The patch this nanobody covered, on an acyl-CoA thioesterase domain-containing protein from an unclassified Rhodococcus, consisted of a β-strand, the loop leading out of it and a neighbouring helical face. Every structure here was computed, and any effect on binding is a prediction rather than a measurement.

Target: MDDDTVVDAPIRRFWFRAEPLGHSAPQNLHRAIVAFASDRSLLPVIAKTRGDLGSAGEQKVASVDHALWFHQDVQIGEWLLYVQDSPHSAARGLGTARGLIYSCTGDLIATVTQQGFRQ

Starting nanobody: QVQLVESGGGVVQPGRSLRLSCAASGSIDSIYFMGWYRQAPGKQRELVASISSSGSIINYADSVKGRFTISRDNSKNTMYLQMNSLKPEDTAVYYCYAYAPEPLSPSVPVLRLYWGQGTQVTVSS

Backbone model:
Amino acid sequence: MDDDTVVDAPIRRFWFRAEPLGHSAPQNLHRAIVAFASDRSLLPVIAKTRGDLGSAGEQKVASVDHALWFHQDVQIGEWLLYVQDSPHSAARGLGTARGLIYSCTGDLIATVTQQGFRQ
Amino acid sequence: QVQLVESGGGVVQPGRSLRLSCAASGSIDSIYFMGWYRQAPGKQRELVASISSSGSIINYADSVKGRFTISRDNSKNTMYLQMNSLKPEDTAVYYCYAYAPEPLSPSVPVLRLYWGQGTQVTVSS
Repeated sequence: MDDDTVVDAPIRRFWFRAEPLGHSAPQNLHRAIVAFASDRSLLPVIAKTRGDLGSAGEQKVASVDHALWFHQDVQIGEWLLYVQDSPHSAARGLGTARGLIYSCTGDLIATVTQQGFRQ
Repeated sequence: QVQLVESGGGVVQPGRSLRLSCAASGSIDSIYFMGWYRQAPGKQRELVASISSSGSIINYADSVKGRFTISRDNSKNTMYLQMNSLKPEDTAVYYCYAYAPEPLSPSVPVLRLYWGQGTQVTVSS
């Protein structure tokens, strides 16, 4: 399949972390915070439009689905690398974003998928 | 920045109930998670419960499951902890907390913890 008009799919990479919760925080809370944070940051990849990200301060994309698979334990106090792309992004309607979350040592911690409705 | 104010602590007999409240103000739209930690004398703070800003993700410590219920009232920007069947082991200072993005974080998001001042809960006969 040769489609030059849709080849320019955006890729975003950024580091993130949270202040440590302390020793009593269970792994499922660490995972819950990562799941929520991963949801909040993924929509811009779906709605990638030049200049619009900074002009209104807000994206016109709403989350429909969000799914994660954790491959191993995560520590939210350590730096995590979130790599995002959008394998399907239409001008209107549903778009798909995916993300990979890596530890600072390069281990894959989680795989993320999200659909958003683009208006 | 986020400001948190707890209320509802007190002294009660075992088996009774209390409801704690945590009112949030400031940059409240940016809050990702809120919850409760407690610290008993001579012990480290421990998680009691957490709730996402949407209310869709809730966690409880094993020691309180089935007895405590965390909830939010978005119209009042207030989180609650309903504590039923209280035991002497629940005696502690209860702290409200919130996770929100650092307001001046440039290109690398950092979730900051904000804490309330704490409210004392004492369960004794």

Residues are numbered sequentially along each chain, not by an antibody scheme. In the starting model, the binder's CDR3 ran alongside the target's strand, pairing backbones with R17 and E19. CDR1 and CDR2 lay over the helical face around target F36, while framework residues met the loop at L21 and S24. Each candidate carried one swap and was compared with the working design, the best one up to that point.

With V108->I in CDR3, the binder was predicted to hold the target just as firmly. The valine had rested against target W15 and W79, whereas the isoleucine only grazed F14, F16 and S41. The extra carbon found no better seat, and the valine stayed.

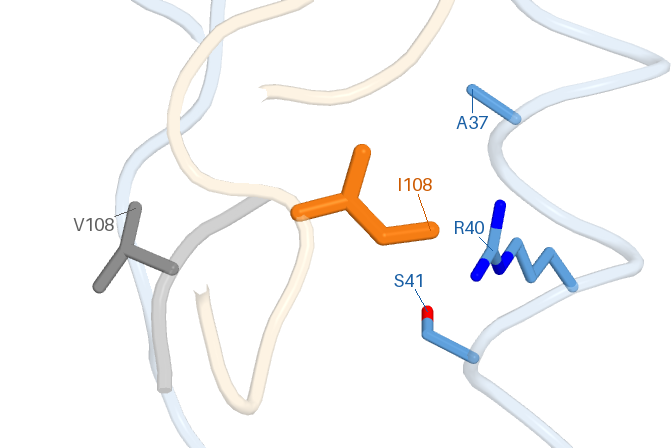
V108->I near target A37, R40 and S41, with the old binder laid onto the new pose, the old side chain gray, the new one orange and target residues blue. The close-ups each come from a single predicted structure, whose polar contacts are dashed; the text counts only contacts that most of the models share.

Against the working design, I57->Q in CDR2 was a likely tie on predicted binding. The isoleucine had leaned on target F36; the glutamine merely brushed A32, while binder Q44 picked up a hydrogen bond to target H23. Either the isoleucine contributed little or the distant gain offset its loss. The swap was not kept.

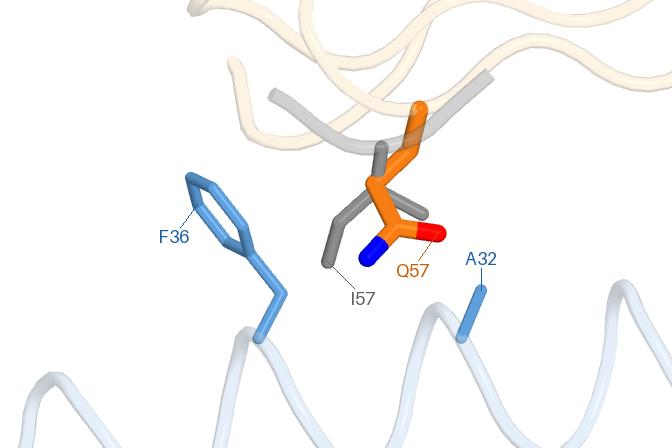
I57->Q with target A32 and F36.

The E102->R candidate, changed in CDR3, was probably the weaker binder in the model. The glutamate had made no lasting contact with the target, and the arginine version could not be placed reliably, so the contacts offer no explanation. Reversing the charge may have disturbed the loop's conformation. E102 stayed.

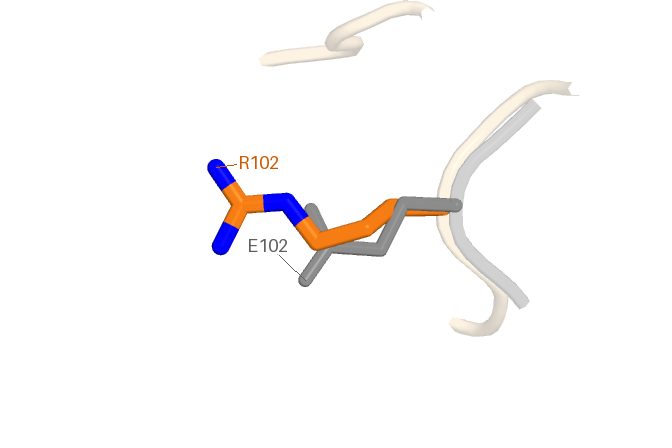
E102->R, with no target residue close enough to be drawn.

Under F33->Y in CDR1, predicted affinity went down. The phenylalanine had sat among target A32, I33 and F36, and with tyrosine the complex had no dependable arrangement. The only addition was a hydroxyl, which suggests that this nonpolar spot had neither room nor a partner for it. The swap was dropped.

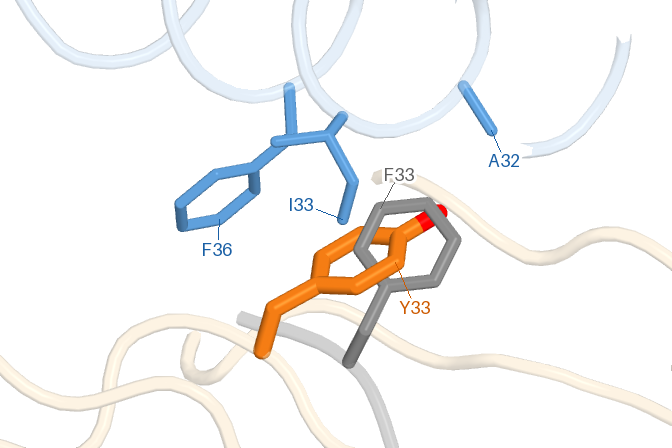
F33->Y with target A32, I33 and F36.

With Y99->Q in CDR3, the modelled association seemed to improve. The tyrosine had touched target A18, E19, L21, I33 and I76 and hydrogen-bonded to the E19 backbone; the glutamine kept only I33. Elsewhere, binder F33 reached target L29 and Q44 bonded to H23, while binder L47, I57 and V108 lost their hold on P26, F36 and W15, respectively.

The local losses do not explain a gain. Perhaps the bulky ring had been crowding the interface, and a slimmer side chain let the binder settle. This candidate became the working design.

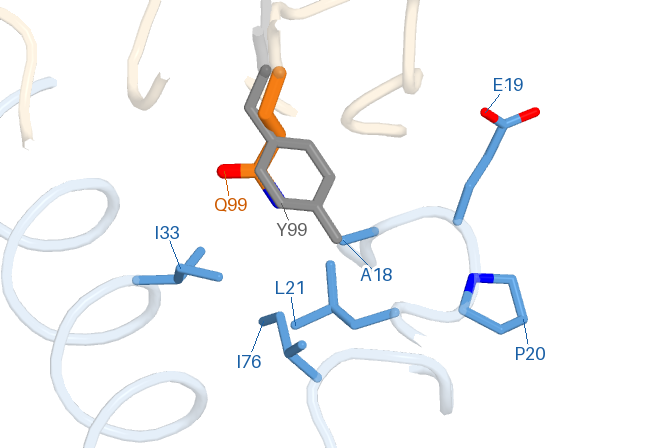
Y99->Q with target A18, E19, P20, L21, I33 and I76.

The next swap, L113->Y in CDR3, left the predicted hold far looser. The leucine had lain against target E19 and L21, with its backbone hydrogen-bonded to E19, and the tyrosine candidate yielded no trustworthy complex. A large, rigid ring probably could not fit where the target's strand turns into the loop. The leucine stayed.

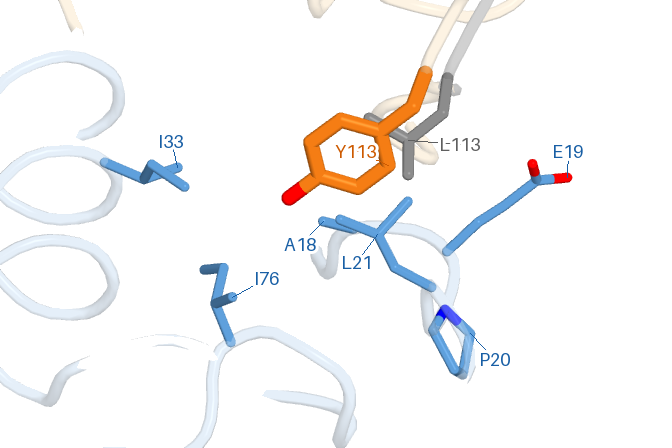
L113->Y with target A18, E19, P20, L21, I33 and I76.

With S107->E in CDR3, the binder was expected to grip about as firmly as before. The serine had no persistent contact, and the glutamate only skimmed target F14. The new charge apparently found no partner, and the swap was set aside.

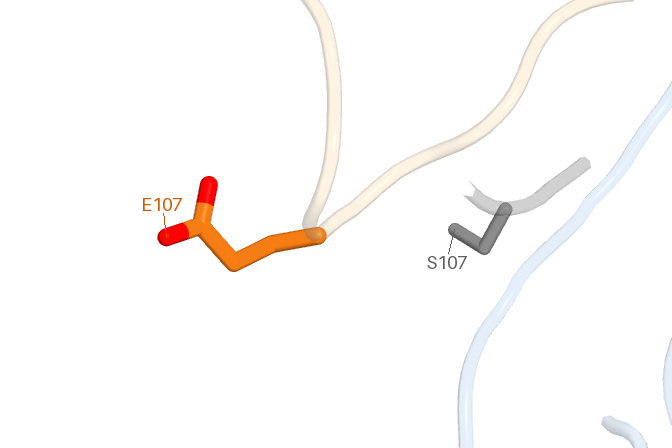
S107->E, with the old binder laid onto the new pose and no target residue close enough to be drawn.

Set against the working design, L111->Q in CDR3 lost heavily on predicted binding. The leucine's backbone had paired with target R17 and E19 while its side chain covered A18. With glutamine, the model found no convincing way to dock the binder. Glutamine can make the same backbone bonds in principle, so the likelier problem was a polar amide where a greasy side chain had sheltered the pairing. L111 was retained.

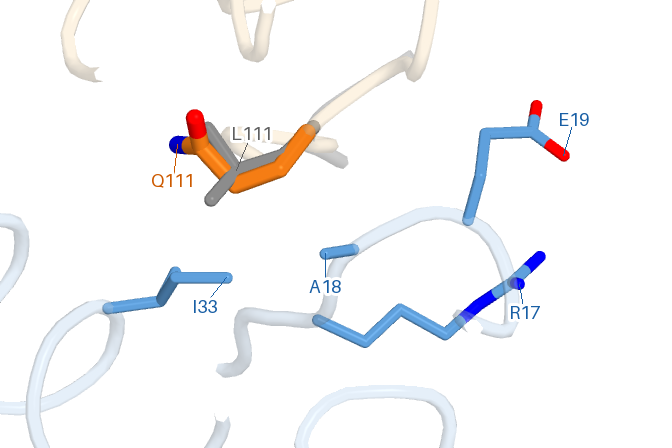
L111->Q with target R17, A18, E19 and I33.

The L113->N candidate was predicted to be an equally good binder. Asparagine kept the backbone bond to target E19 and traded the leucine's nonpolar contacts for a hydrogen bond to the P20 backbone. Binder Y37 and L47 gained contact with target L21 and P26, while Q44 let go of H23. Taken with the tyrosine result, this suggests that size mattered more than polarity here. The working design was unchanged.

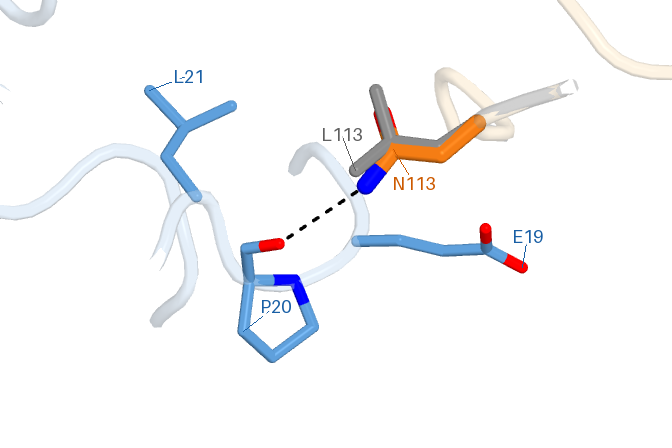
L113->N with target E19, P20 and L21.

Under Y32->S in CDR1, computed affinity fell. The tyrosine had spread across target F36, A37 and R40, but serine was left with a glancing touch on F36. A new contact between binder L47 and target A25 apparently could not make up for uncovering that part of the helix, and the tyrosine stayed.

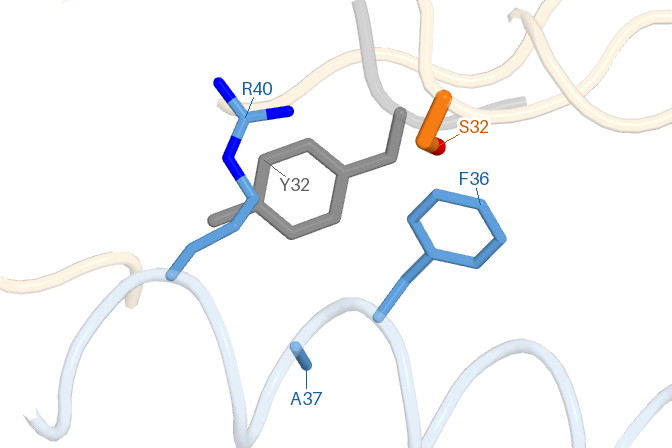
Y32->S with target F36, A37 and R40.

With I31->V, next door in CDR1, the predicted association seemed to hold. Both side chains only just reached target R40, and the one loss was binder Q44's side-on contact with H23. Trimming a carbon at the rim evidently mattered little, and the swap was not adopted.

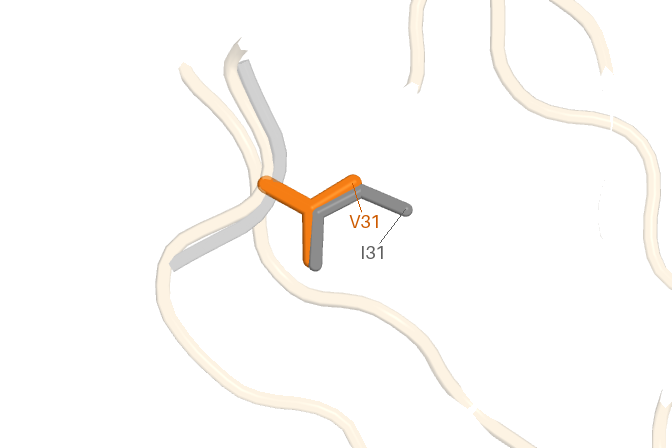
I31->V, with no target residue close enough to be drawn.

After S53->Y in CDR2, the modelled hold was neither tighter nor looser. The serine had been at the fringe of target F36 and R40, and the tyrosine made no stable contact at all. The ring presumably pointed toward solvent, so the serine remained.

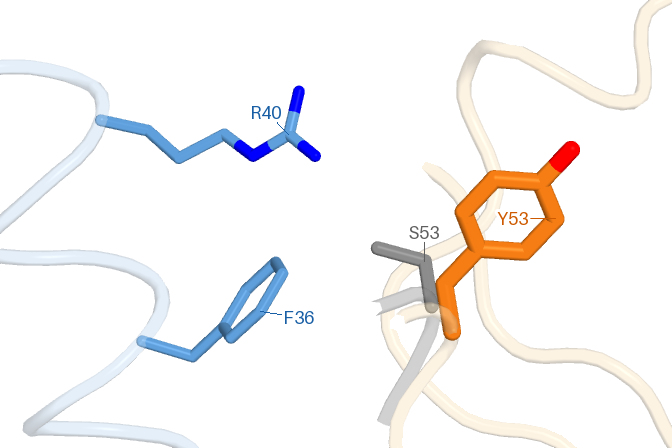
S53->Y with target F36 and R40.

With Y32->W in CDR1, the binder held on just as firmly in the prediction. Tryptophan covered the same target residues as tyrosine: F36, A37 and R40. Added contacts from binder Y37, L47 and L111, to target L21, A25 and R17 respectively, brought no net benefit. Given the serine result, a broad aromatic face seemed to be what counted, and either ring supplied it. Y32 was kept.

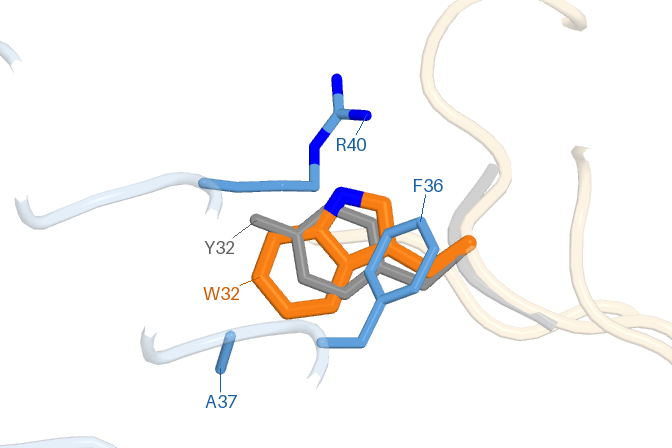
Y32->W with target F36, A37 and R40.

Against the working design, I57->Y in CDR2 was a likely win on predicted binding. By now the isoleucine was only brushing target A32 and F36. The tyrosine lay against L29 and A32 and hydrogen-bonded to the backbone of N28 and L29. Binder L47 and N59 shifted off target L29, onto A25 and P26 respectively.

The ring probably filled a stretch of the helical surface that neither isoleucine nor, in the earlier background, glutamine had covered well. It joined Q99 in the working design.

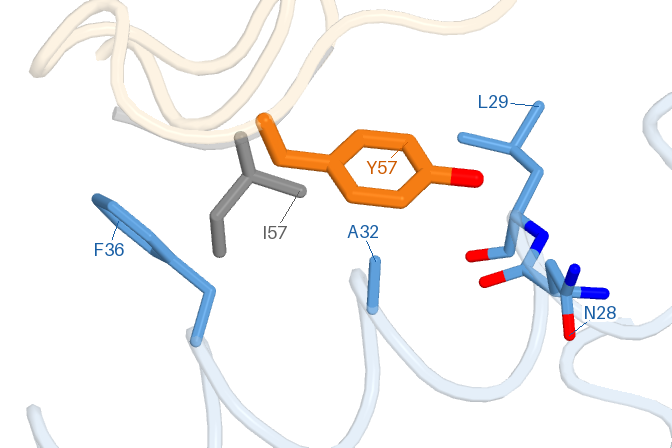
I57->Y with target N28, L29, A32 and F36.

The P109->K candidate, changed in CDR3, was probably the stronger binder by the same computation. The proline had touched target F14 and paired its backbone with R17. Lysine kept both, reached F16 and added a backbone bond to W15. Binder S107 was drawn in too, meeting F14 and pairing with the W15 backbone.

Proline has no amide hydrogen to donate and restricts the chain's shape, so replacing it plausibly let the strand pairing run further. The swap was carried forward.

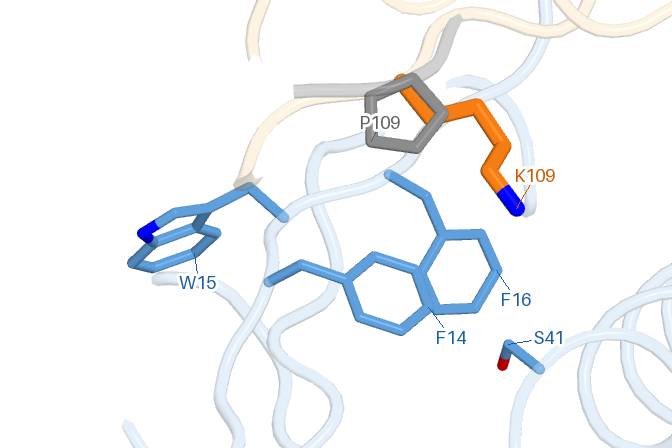
P109->K with target F14, W15, F16 and S41.

Under K109->S, predicted affinity held steady. Serine preserved the backbone bonds to target W15 and R17 and the contact with F14, although it no longer reached F16 and binder S107 slipped off F14. This argues that the earlier gain came from freeing the backbone, with little owed to lysine's charge or length. The lysine stayed.

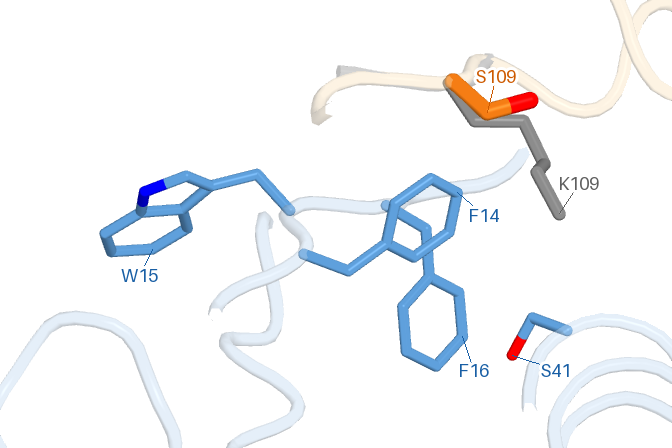
K109->S with target F14, W15, F16 and S41.

With F33->M in CDR1, the modelled association seemed to deteriorate sharply. The phenylalanine had nestled among target L29, A32, I33 and F36, and methionine kept only L29 and F36. Binder Y32 moved off target A37 and R40 onto I33, while L47 lost A25 and L111 gained I76.

A flexible hydrophobic chain apparently could neither fill the site nor keep its neighbour in place. Since tyrosine had also fared worse, the fit seemed specific to a plain phenyl ring, and F33 was retained.

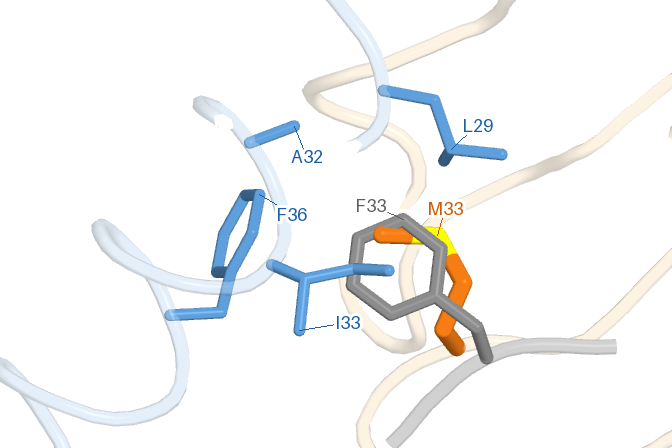
F33->M with target L29, A32, I33 and F36.

With S107->R in CDR3, the predicted hold came out much the same. Arginine kept the serine's backbone bond to target W15 but gave up its contact with F14. As with glutamate earlier, a charge here brought nothing, suggesting that the position contributed mainly through its backbone. The serine remained.

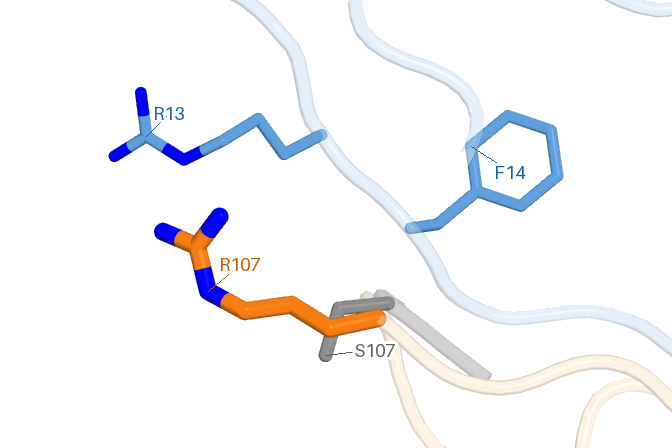
S107->R with target R13 and F14.

The best design overall combined Y99->Q, I57->Y and P109->K. It was predicted to bind far better than the starting nanobody, and its interface was modelled with confidence.

Final nanobody: QVQLVESGGGVVQPGRSLRLSCAASGSIDSIYFMGWYRQAPGKQRELVASISSSGSYINYADSVKGRFTISRDNSKNTMYLQMNSLKPEDTAVYYCYAQAPEPLSPSVKVLRLYWGQGTQVTVSS

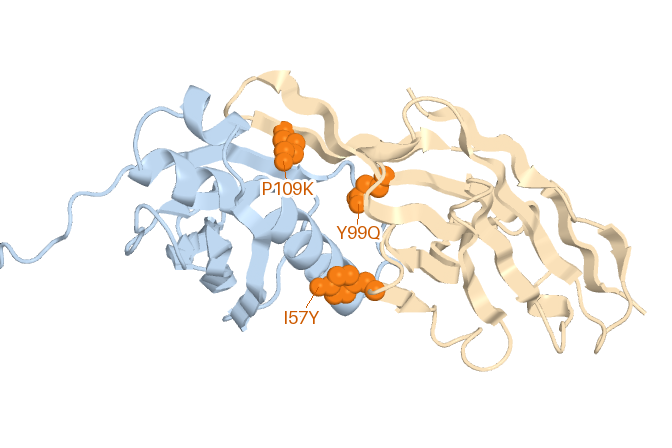
The whole final complex, with the target pale blue, the binder pale orange and the side chains that differ from the start as orange spheres.

Taken together, the predictions favored a binder that paired its CDR3 backbone with the target's strand at W15, R17 and E19. That called for a residue with a free backbone NH at binder position 109, where lysine and serine both served, and for the nonpolar leucine at 111 over target A18. Position 113 accepted a medium-sized side chain, polar or not. Binder R112's salt bridge to target E19, and the bonds from binder Y37 and L47 to the loop at L21 and S24, were present in both the starting and final models but were never tested.

On the helical face, the predictions favored aromatic cover: phenylalanine at binder 33 among target L29, A32, I33 and F36, tyrosine or tryptophan at 32 across F36, A37 and R40, and tyrosine at 57. In the final model Y57 lay against target A32, A35 and F36 without its earlier hydrogen bonds, so its ring may have mattered more than its hydroxyl. Binder position 99 did better with glutamine than with tyrosine, despite touching less of the target.

The swaps tried at binder 31, 53, 107 and 108 made little predicted difference. What the predictions disfavored, on the binder, was proline at 109, a polar amide at 111, a bulky ring at 113, a small side chain at 32, tyrosine or methionine at 33 and, for reasons the contacts did not reveal, arginine at 102.